# Side-chain swaps in a nanobody against a Streptomyces thioesterase

The nanobody covered a largely hydrophobic surface of its target, a thioesterase II family protein from Streptomyces, where aromatic and aliphatic side chains from helices, strands and neighbouring loops came together. All structures here were computer models, and every effect on binding was predicted from them rather than measured.

Target sequence, possibly one domain of the protein: MTRYLRRGGPRHDGRLRMFCFPYAGGGASAYAGWQRWLGTGIEVLPVQLPGREGRMTEPRFTDLPALVADLDRELGEELDHPHVLFGHSMGALIAFALAQHRRARGERLPLALLLGAHHGRGHV

Starting nanobody: QVQLVESGGGLVQAGGSLRLSCAASGYTGSILAMGWFRQAPGKEREGVAAMFLSTGFPLYADSVKGRFTISRDKGKNTVYLQMDSLKPEDTATYYCAARAESGGDPFKPQWGQGTQVTVSS

Here is the predicted structure of the unmutated complex.
Amino acid sequence: MTRYLRRGGPRHDGRLRMFCFPYAGGGASAYAGWQRWLGTGIEVLPVQLPGREGRMTEPRFTDLPALVADLDRELGEELDHPHVLFGHSMGALIAFALAQHRRARGERLPLALLLGAHHGRGHV
Amino acid sequence: QVQLVESGGGLVQAGGSLRLSCAASGYTGSILAMGWFRQAPGKEREGVAAMFLSTGFPLYADSVKGRFTISRDKGKNTVYLQMDSLKPEDTATYYCAARAESGGDPFKPQWGQGTQVTVSS
């Protein structure tokens, strides 16, 4: 089990997977209650980053390409399943960069990028 | 604080259609997503449909896929739920819900007052 996902990870039940990346001031816990809110047609998978919450003792990544490469390495198997990527602010940058990284490598792409509150600021 | 106002509920025969709307106001930041929950008497509240407003990407509960459609008025914070091929088991109070920025929380849940949908057999 990768440390990027909480225990119980993907249920391998054929559902669409939604990977949710934390914003700068938050962690995976920001998505508490989202599974109930979004229903049973999608599996909500909050992502746990180094240096936050349960991974607080691990150093944070300071280099986005390095983080993205590590995410692709550790989550690649789970991303080879129909999925969407969600992110807000910093999380949107991570989601976008991960999709680009996978595109460059010919790997399975998300069906959609769900990027919160980004219009008018010019960064996606 | 975000205010969510639902409308469009009512009484309809099985096989009929209704269209619910939900307008958001009073927000101070962006609204990430809007959607619909329902609660029938004696049951827990369940998610029905949701839409992420940045892309218009929709999600549906399995029980309503193919019968219900969530849509939005682009440029307005208003979402709609078109409910077709209604069944008696769709009878419930339908609540609009949103995840919106409030008080430093970018995903604070907000709820409407609910609108009754009754489907007679």

Residues are numbered sequentially along each chain, not by an antibody scheme. Each step was compared with the parent sequence, meaning the best design up to that point.

## 1. Position 55

The first swap was T to S at position 55 in CDR2, where threonine rested against target L114. The variant ranked about level with the parent sequence, which was retained. Serine only grazed L114, suggesting that the threonine methyl group contributed little.

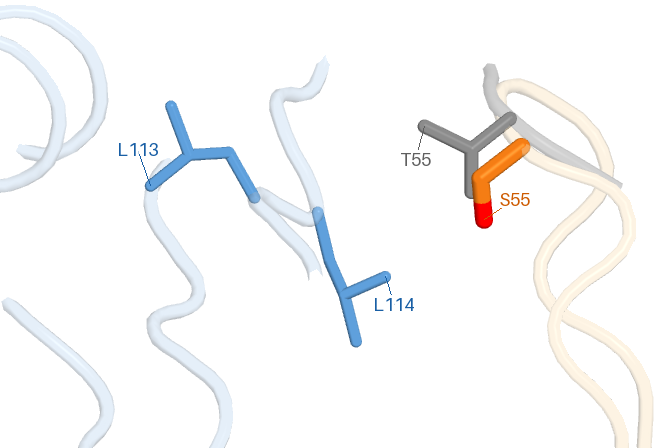
T to S at position 55 beside target L113 and L114, with the old side chain gray, the new one orange and target residues blue. Only one of the repeated predictions is pictured each time, with dashes for its possible hydrogen bonds; some don't hold up in repeat predictions, and the text doesn't count them.

## 2. Position 30

This step made S to G at position 30, a CDR1 site in marginal contact with target A117. It ranked lower and was dropped. The model could not place the variant reliably, so no contacts were available to explain the result.

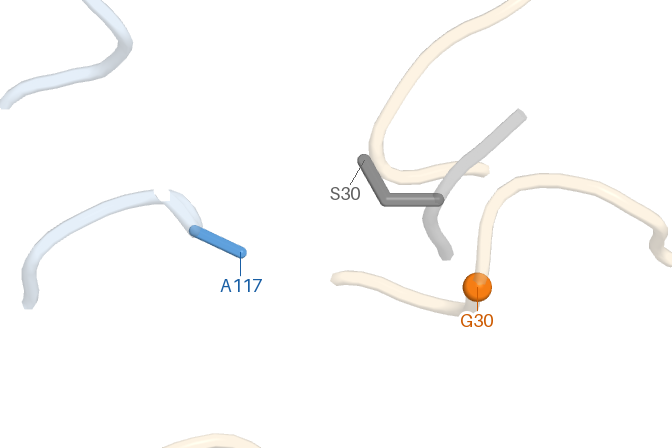
S to G at position 30, near target A117.

## 3. Positions 33, 106 and 109

Three swaps came together: A to I at position 33 in CDR1, and P to G at position 106 and P to D at position 109 in CDR3. A33 had touched target W37, P106 had lain against target Y23 and H88, and P109 had no consistent partner. The combination ranked higher and became the parent sequence.

I33 reached target W34, W37 and L38, and D109 met W37. G106 kept little of proline's contact, but the backbone of binder D105 gained a hydrogen bond to target Y23. Binder F52 lost contact with target W34, and binder F107 with target Y23. Fuller hydrophobic packing and a more flexible loop may both have helped, but no swap was tested alone.

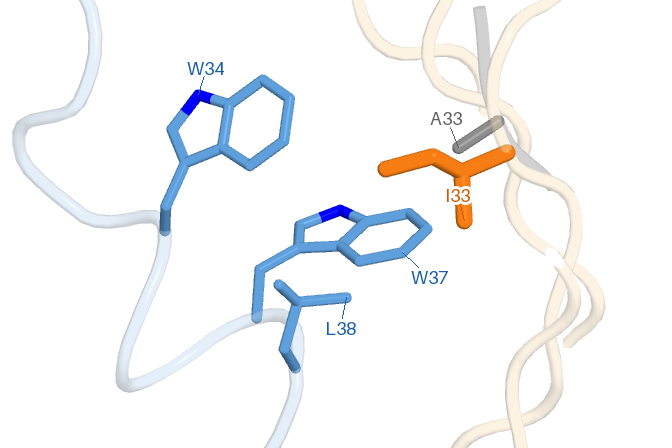
A to I at position 33, with target W34, W37 and L38.

## 4. Position 101

The swap E to F at position 101 replaced a CDR3 glutamate that leaned on target H88 and hydrogen-bonded to it. The change was expected to help and was carried forward. F101 lay against target Y23 and H88, and binder F107 regained Y23, although the hydrogen bond from binder D105 disappeared. Packing among rings apparently suited this patch better than the polar contacts it displaced.

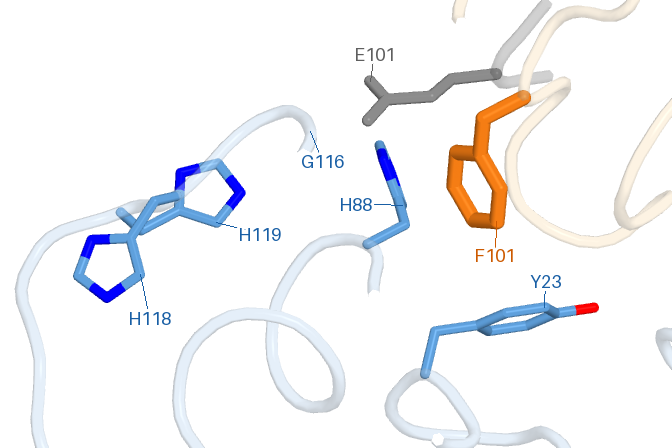
E to F at position 101, with target residues including Y23 and H88.

## 5. Position 52

Next came F to L at position 52, whose CDR2 ring sat among target M18, L38, F86 and L114. By the model, this variant was far less likely to bind, and it was set aside. Leucine retained only L114, although binder I33 picked up contact with target L38. The smaller side chain probably could not span this hydrophobic patch.

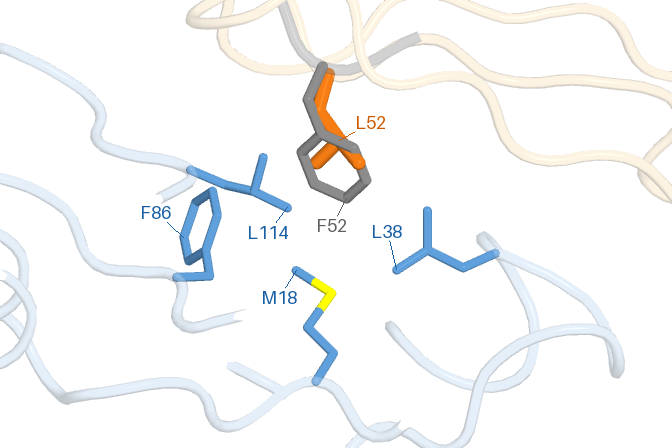
F to L at position 52, among target M18, L38, F86 and L114.

## 6. Position 106

The swap G to L at position 106 added a side chain where CDR3 only brushed target Y23. It ranked far lower and was not kept. Leucine made similarly faint contact, so the contacts did not explain the drop. The loop may have needed glycine's small size or backbone freedom.

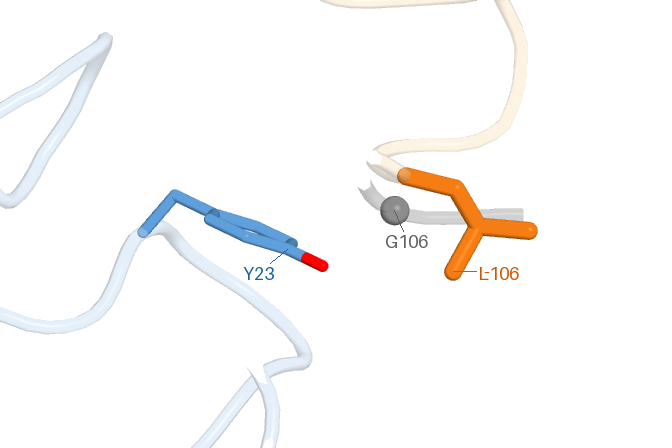
G to L at position 106, beside target Y23.

## 7. Position 54

In CDR2, S to D at position 54 replaced a serine that hydrogen-bonded to the backbone of target L115. The swap was expected to hurt, and serine stayed. Aspartate lost the bond and scarcely reached L115, while binder F107 gained contact with target F86. A carboxylate cannot donate a hydrogen bond as a hydroxyl can, which may have made it a poor partner for this backbone.

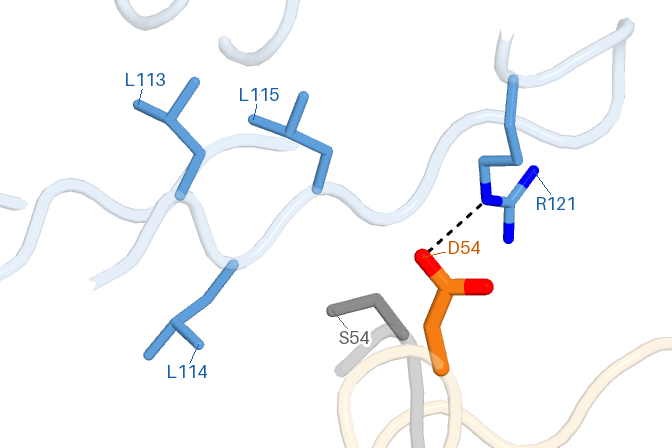
S to D at position 54, with target L113, L114, L115 and R121.

## 8. Position 106

This step returned to the glycine skimming target Y23, with G to D at position 106. The variant ranked far below the parent sequence and was discarded. Aspartate hydrogen-bonded to Y23, and binder D105 also met that ring. However, binder F52, F101 and F107 lost contact with target L38, Y23 and A30, respectively. The new bond seemed to come at the cost of wider packing, again consistent with a loop that favored glycine.

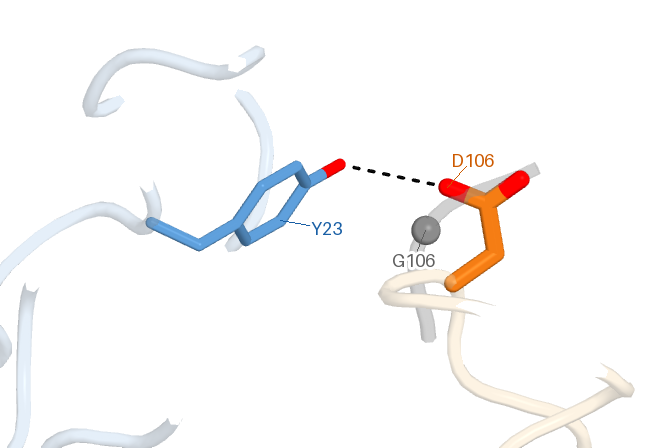
G to D at position 106, beside target Y23.

## 9. Position 99

The swap R to I at position 99 changed a CDR3 arginine lying against target W34 and W37. The model rated the variant more likely to bind, and it became the parent sequence. Isoleucine kept both tryptophan contacts and binder I33 gained contact with target L38, while binder D109 lost a hydrogen bond to target W37. A compact nonpolar side chain probably fitted these rings without the cost of partly burying a charge.

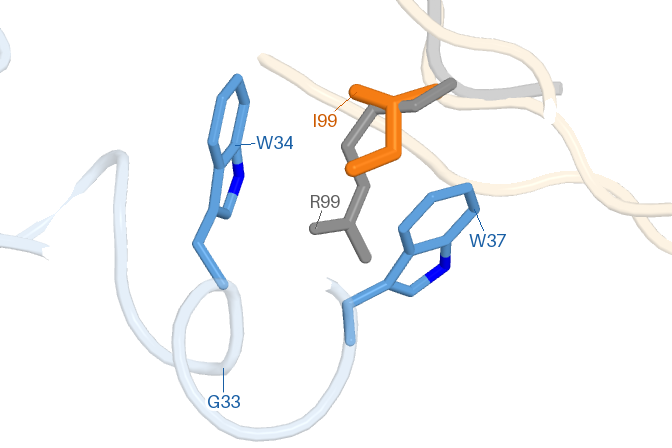
R to I at position 99, with target G33, W34 and W37.

## 10. Position 100

One residue along, A to V at position 100 enlarged a side chain with no lasting target contact. The ranking was essentially unchanged, and alanine was kept. Valine also found no regular partner, which likely explained the neutral result.

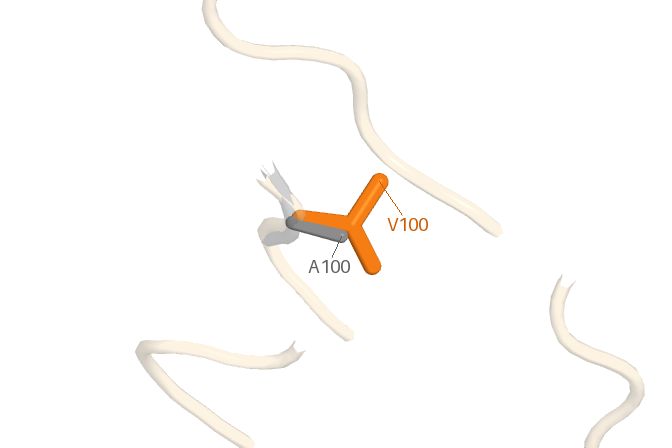
A to V at position 100, with no target residue close enough to draw.

## 11. Positions 54, 57 and 107

This step combined S to V at position 54, F to V at position 57 and F to I at position 107. In CDR2, S54 had bonded to the target L115 backbone, and F57 had covered target L16, V84, A112 and L114. In CDR3, F107 had nestled among target Y23, A30, Y31, W34 and H88. The design ranked far lower and was dropped. It yielded no dependable arrangement on the target. Removing a hydroxyl and two rings plausibly stripped away too much of the interface, but their effects could not be separated.

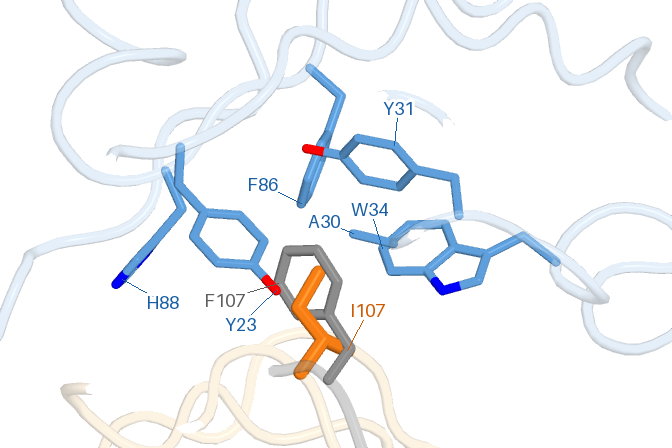
F to I at position 107, with target Y23, A30, Y31, W34, F86 and H88.

## 12. Positions 54, 57 and 59

CDR2 received S to N at position 54, F to W at position 57 and L to Q at position 59. S54 and F57 had the contacts just described, and L59 lay against target L38 and I42. Together the swaps were expected to hurt greatly, and none was retained.

N54 preserved the backbone bond, and W57 exchanged target A112 for I42. Q59 only grazed target G41 and I42. Binder I33 lost target L38, while binder L32 gained target H88. Poorer hydrophobic cover around L38 was a possible cause, though no single swap could be blamed.

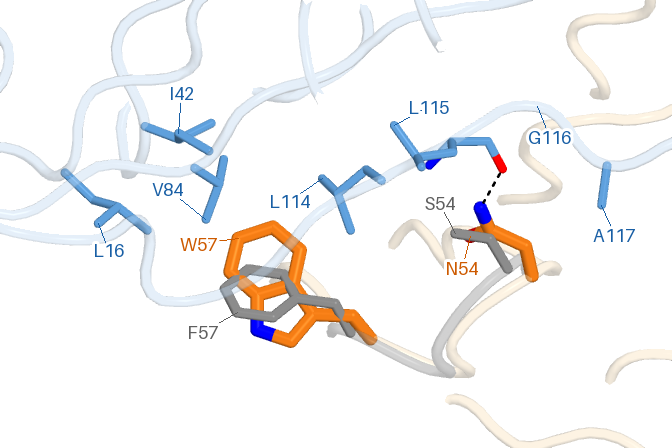
F to W at position 57 and S to N at position 54, with target residues including L16, I42, V84, L114 and L115.

## 13. Position 107

The swap F to R at position 107 exchanged the ring seated among target Y23, A30, Y31, W34 and H88. Binding became far less likely by the model, so the parent sequence stood. Arginine kept only W34, and binder F52 lost target L38. Binder L32 met target F86 and the binder G104 backbone bonded to target Y23, without making up the difference. This aromatic pocket seemed ill suited to a flexible, charged side chain.

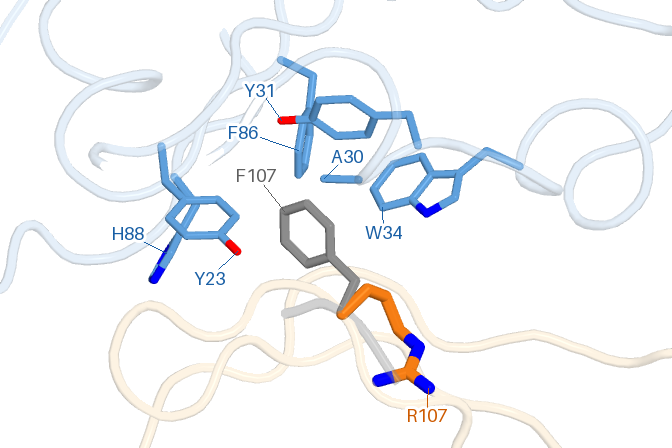
F to R at position 107, with target Y23, A30, Y31, W34, F86 and H88.

## 14. Position 107

The ring in that same pocket was next changed by F to P at position 107. This variant ranked far lower and was set aside. Proline touched target Y23 and W34 but missed A30, Y31 and H88. Nonpolar character alone appeared insufficient, and proline may also have constrained the loop.

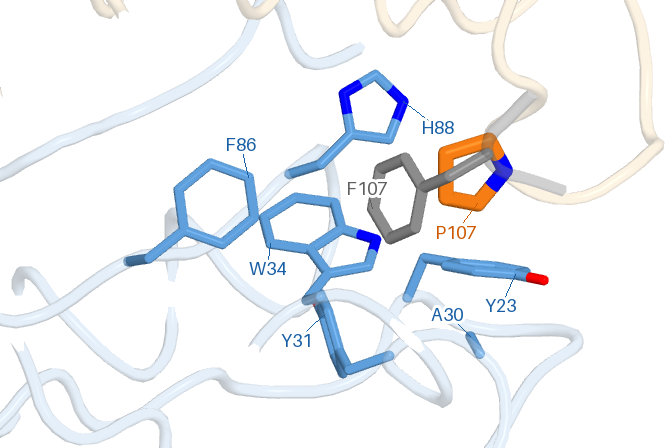
F to P at position 107, with target Y23, A30, Y31, W34, F86 and H88.

## 15. Position 52

With F to I at position 52, the ring contacting target M18, L38, F86 and L114 gave way to a branched side chain. The swap was expected to hurt badly, and phenylalanine remained. Like leucine, isoleucine held only L114, though binder L32 gained target H88. Both results pointed to a need for the ring's reach and flat shape.

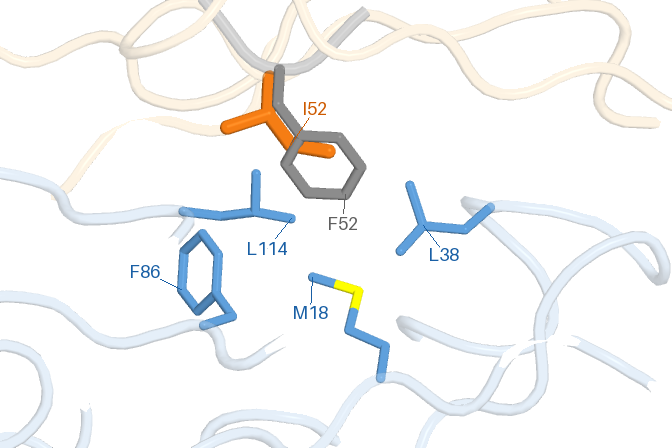
F to I at position 52, among target M18, L38, F86 and L114.

## 16. Position 101

The swap F to S at position 101 replaced the ring resting on target Y23 and H88. It ranked lower and was not adopted. Serine left Y23 and hardly reached H88, supporting the inference that ring packing drove the gain in step 4.

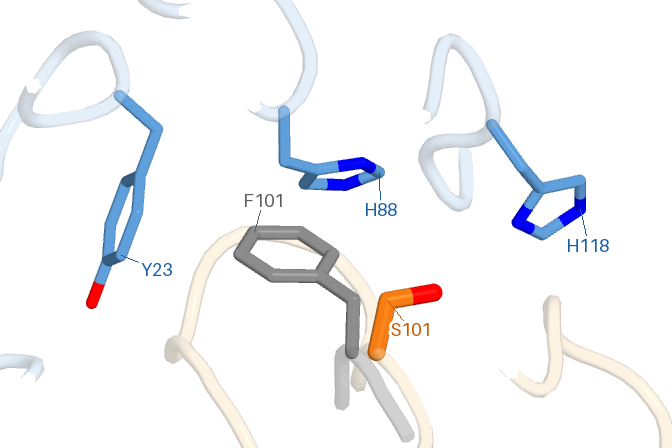
F to S at position 101, with target Y23, H88 and H118.

## 17. Positions 55, 97 and 107

This step joined T to N at position 55, A to F at position 97 in CDR3, and F to W at position 107. T55 had touched target L114, A97 had touched target W37, and F107 had occupied the aromatic pocket. The design was far less likely to bind, by the model, and was rejected.

N55 bonded to the target L113 backbone, and W107 kept the pocket contacts while adding target F86. Binder L32 and D109 gained target H88 and W37, respectively. Yet F97 made little contact with W37, binder I33 lost it, and binder F52 lost target L38. Added bulk may have shifted the binder off this helix, but the responsible swap was not isolated.

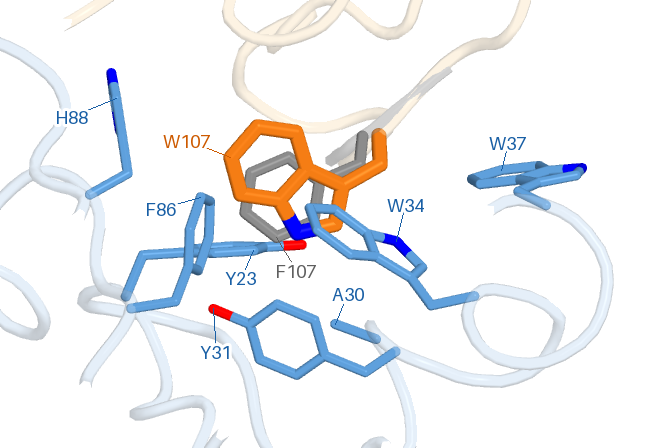
F to W at position 107, with target residues including Y23, Y31, W34, F86 and H88.

## Final design and target preferences

The best design came from step 9 and ranked far higher than the start, with a confidently predicted interface. It carried I33, G106 and D109 from step 3, F101 from step 4 and I99 from step 9.

Final nanobody: QVQLVESGGGLVQAGGSLRLSCAASGYTGSILIMGWFRQAPGKEREGVAAMFLSTGFPLYADSVKGRFTISRDKGKNTVYLQMDSLKPEDTATYYCAAIAFSGGDGFKDQWGQGTQVTVSS

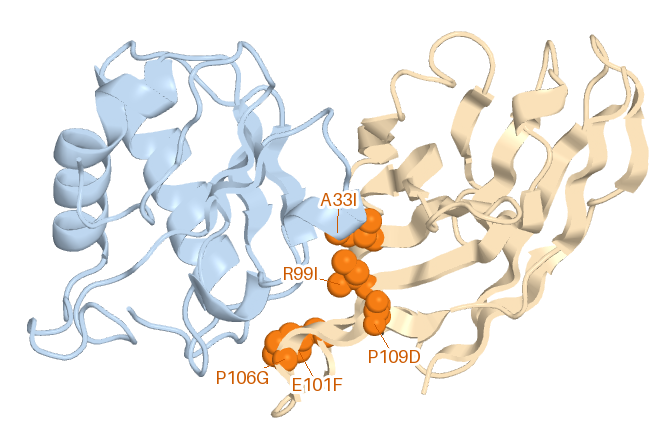
The final complex, with the target pale blue, the binder pale orange and side chains that differ from the start as orange spheres.

The predictions favored a broad hydrophobic face built around phenylalanines. Binder F52 bridged target M18, L38, F86 and L114, binder F107 filled the pocket around target Y31 and W34, and binder F101 covered target Y23 and H88. Isoleucine at binder position 99 suited target W34 and W37. Binder I33, F57, L59 and A97 extended the nonpolar face, although they were changed only in combinations. Serine was preferred at binder position 54, where it bonded to the target backbone, and glycine at 106, while positions 55 and 100 tolerated conservative swaps.

The predictions disfavored replacing the rings at 52, 101 or 107 with smaller or polar side chains, putting aspartate at 54, and putting leucine or aspartate at 106. Glycine at 30 also ranked lower, for unclear reasons. An added hydrogen bond was generally a poor trade for lost hydrophobic packing.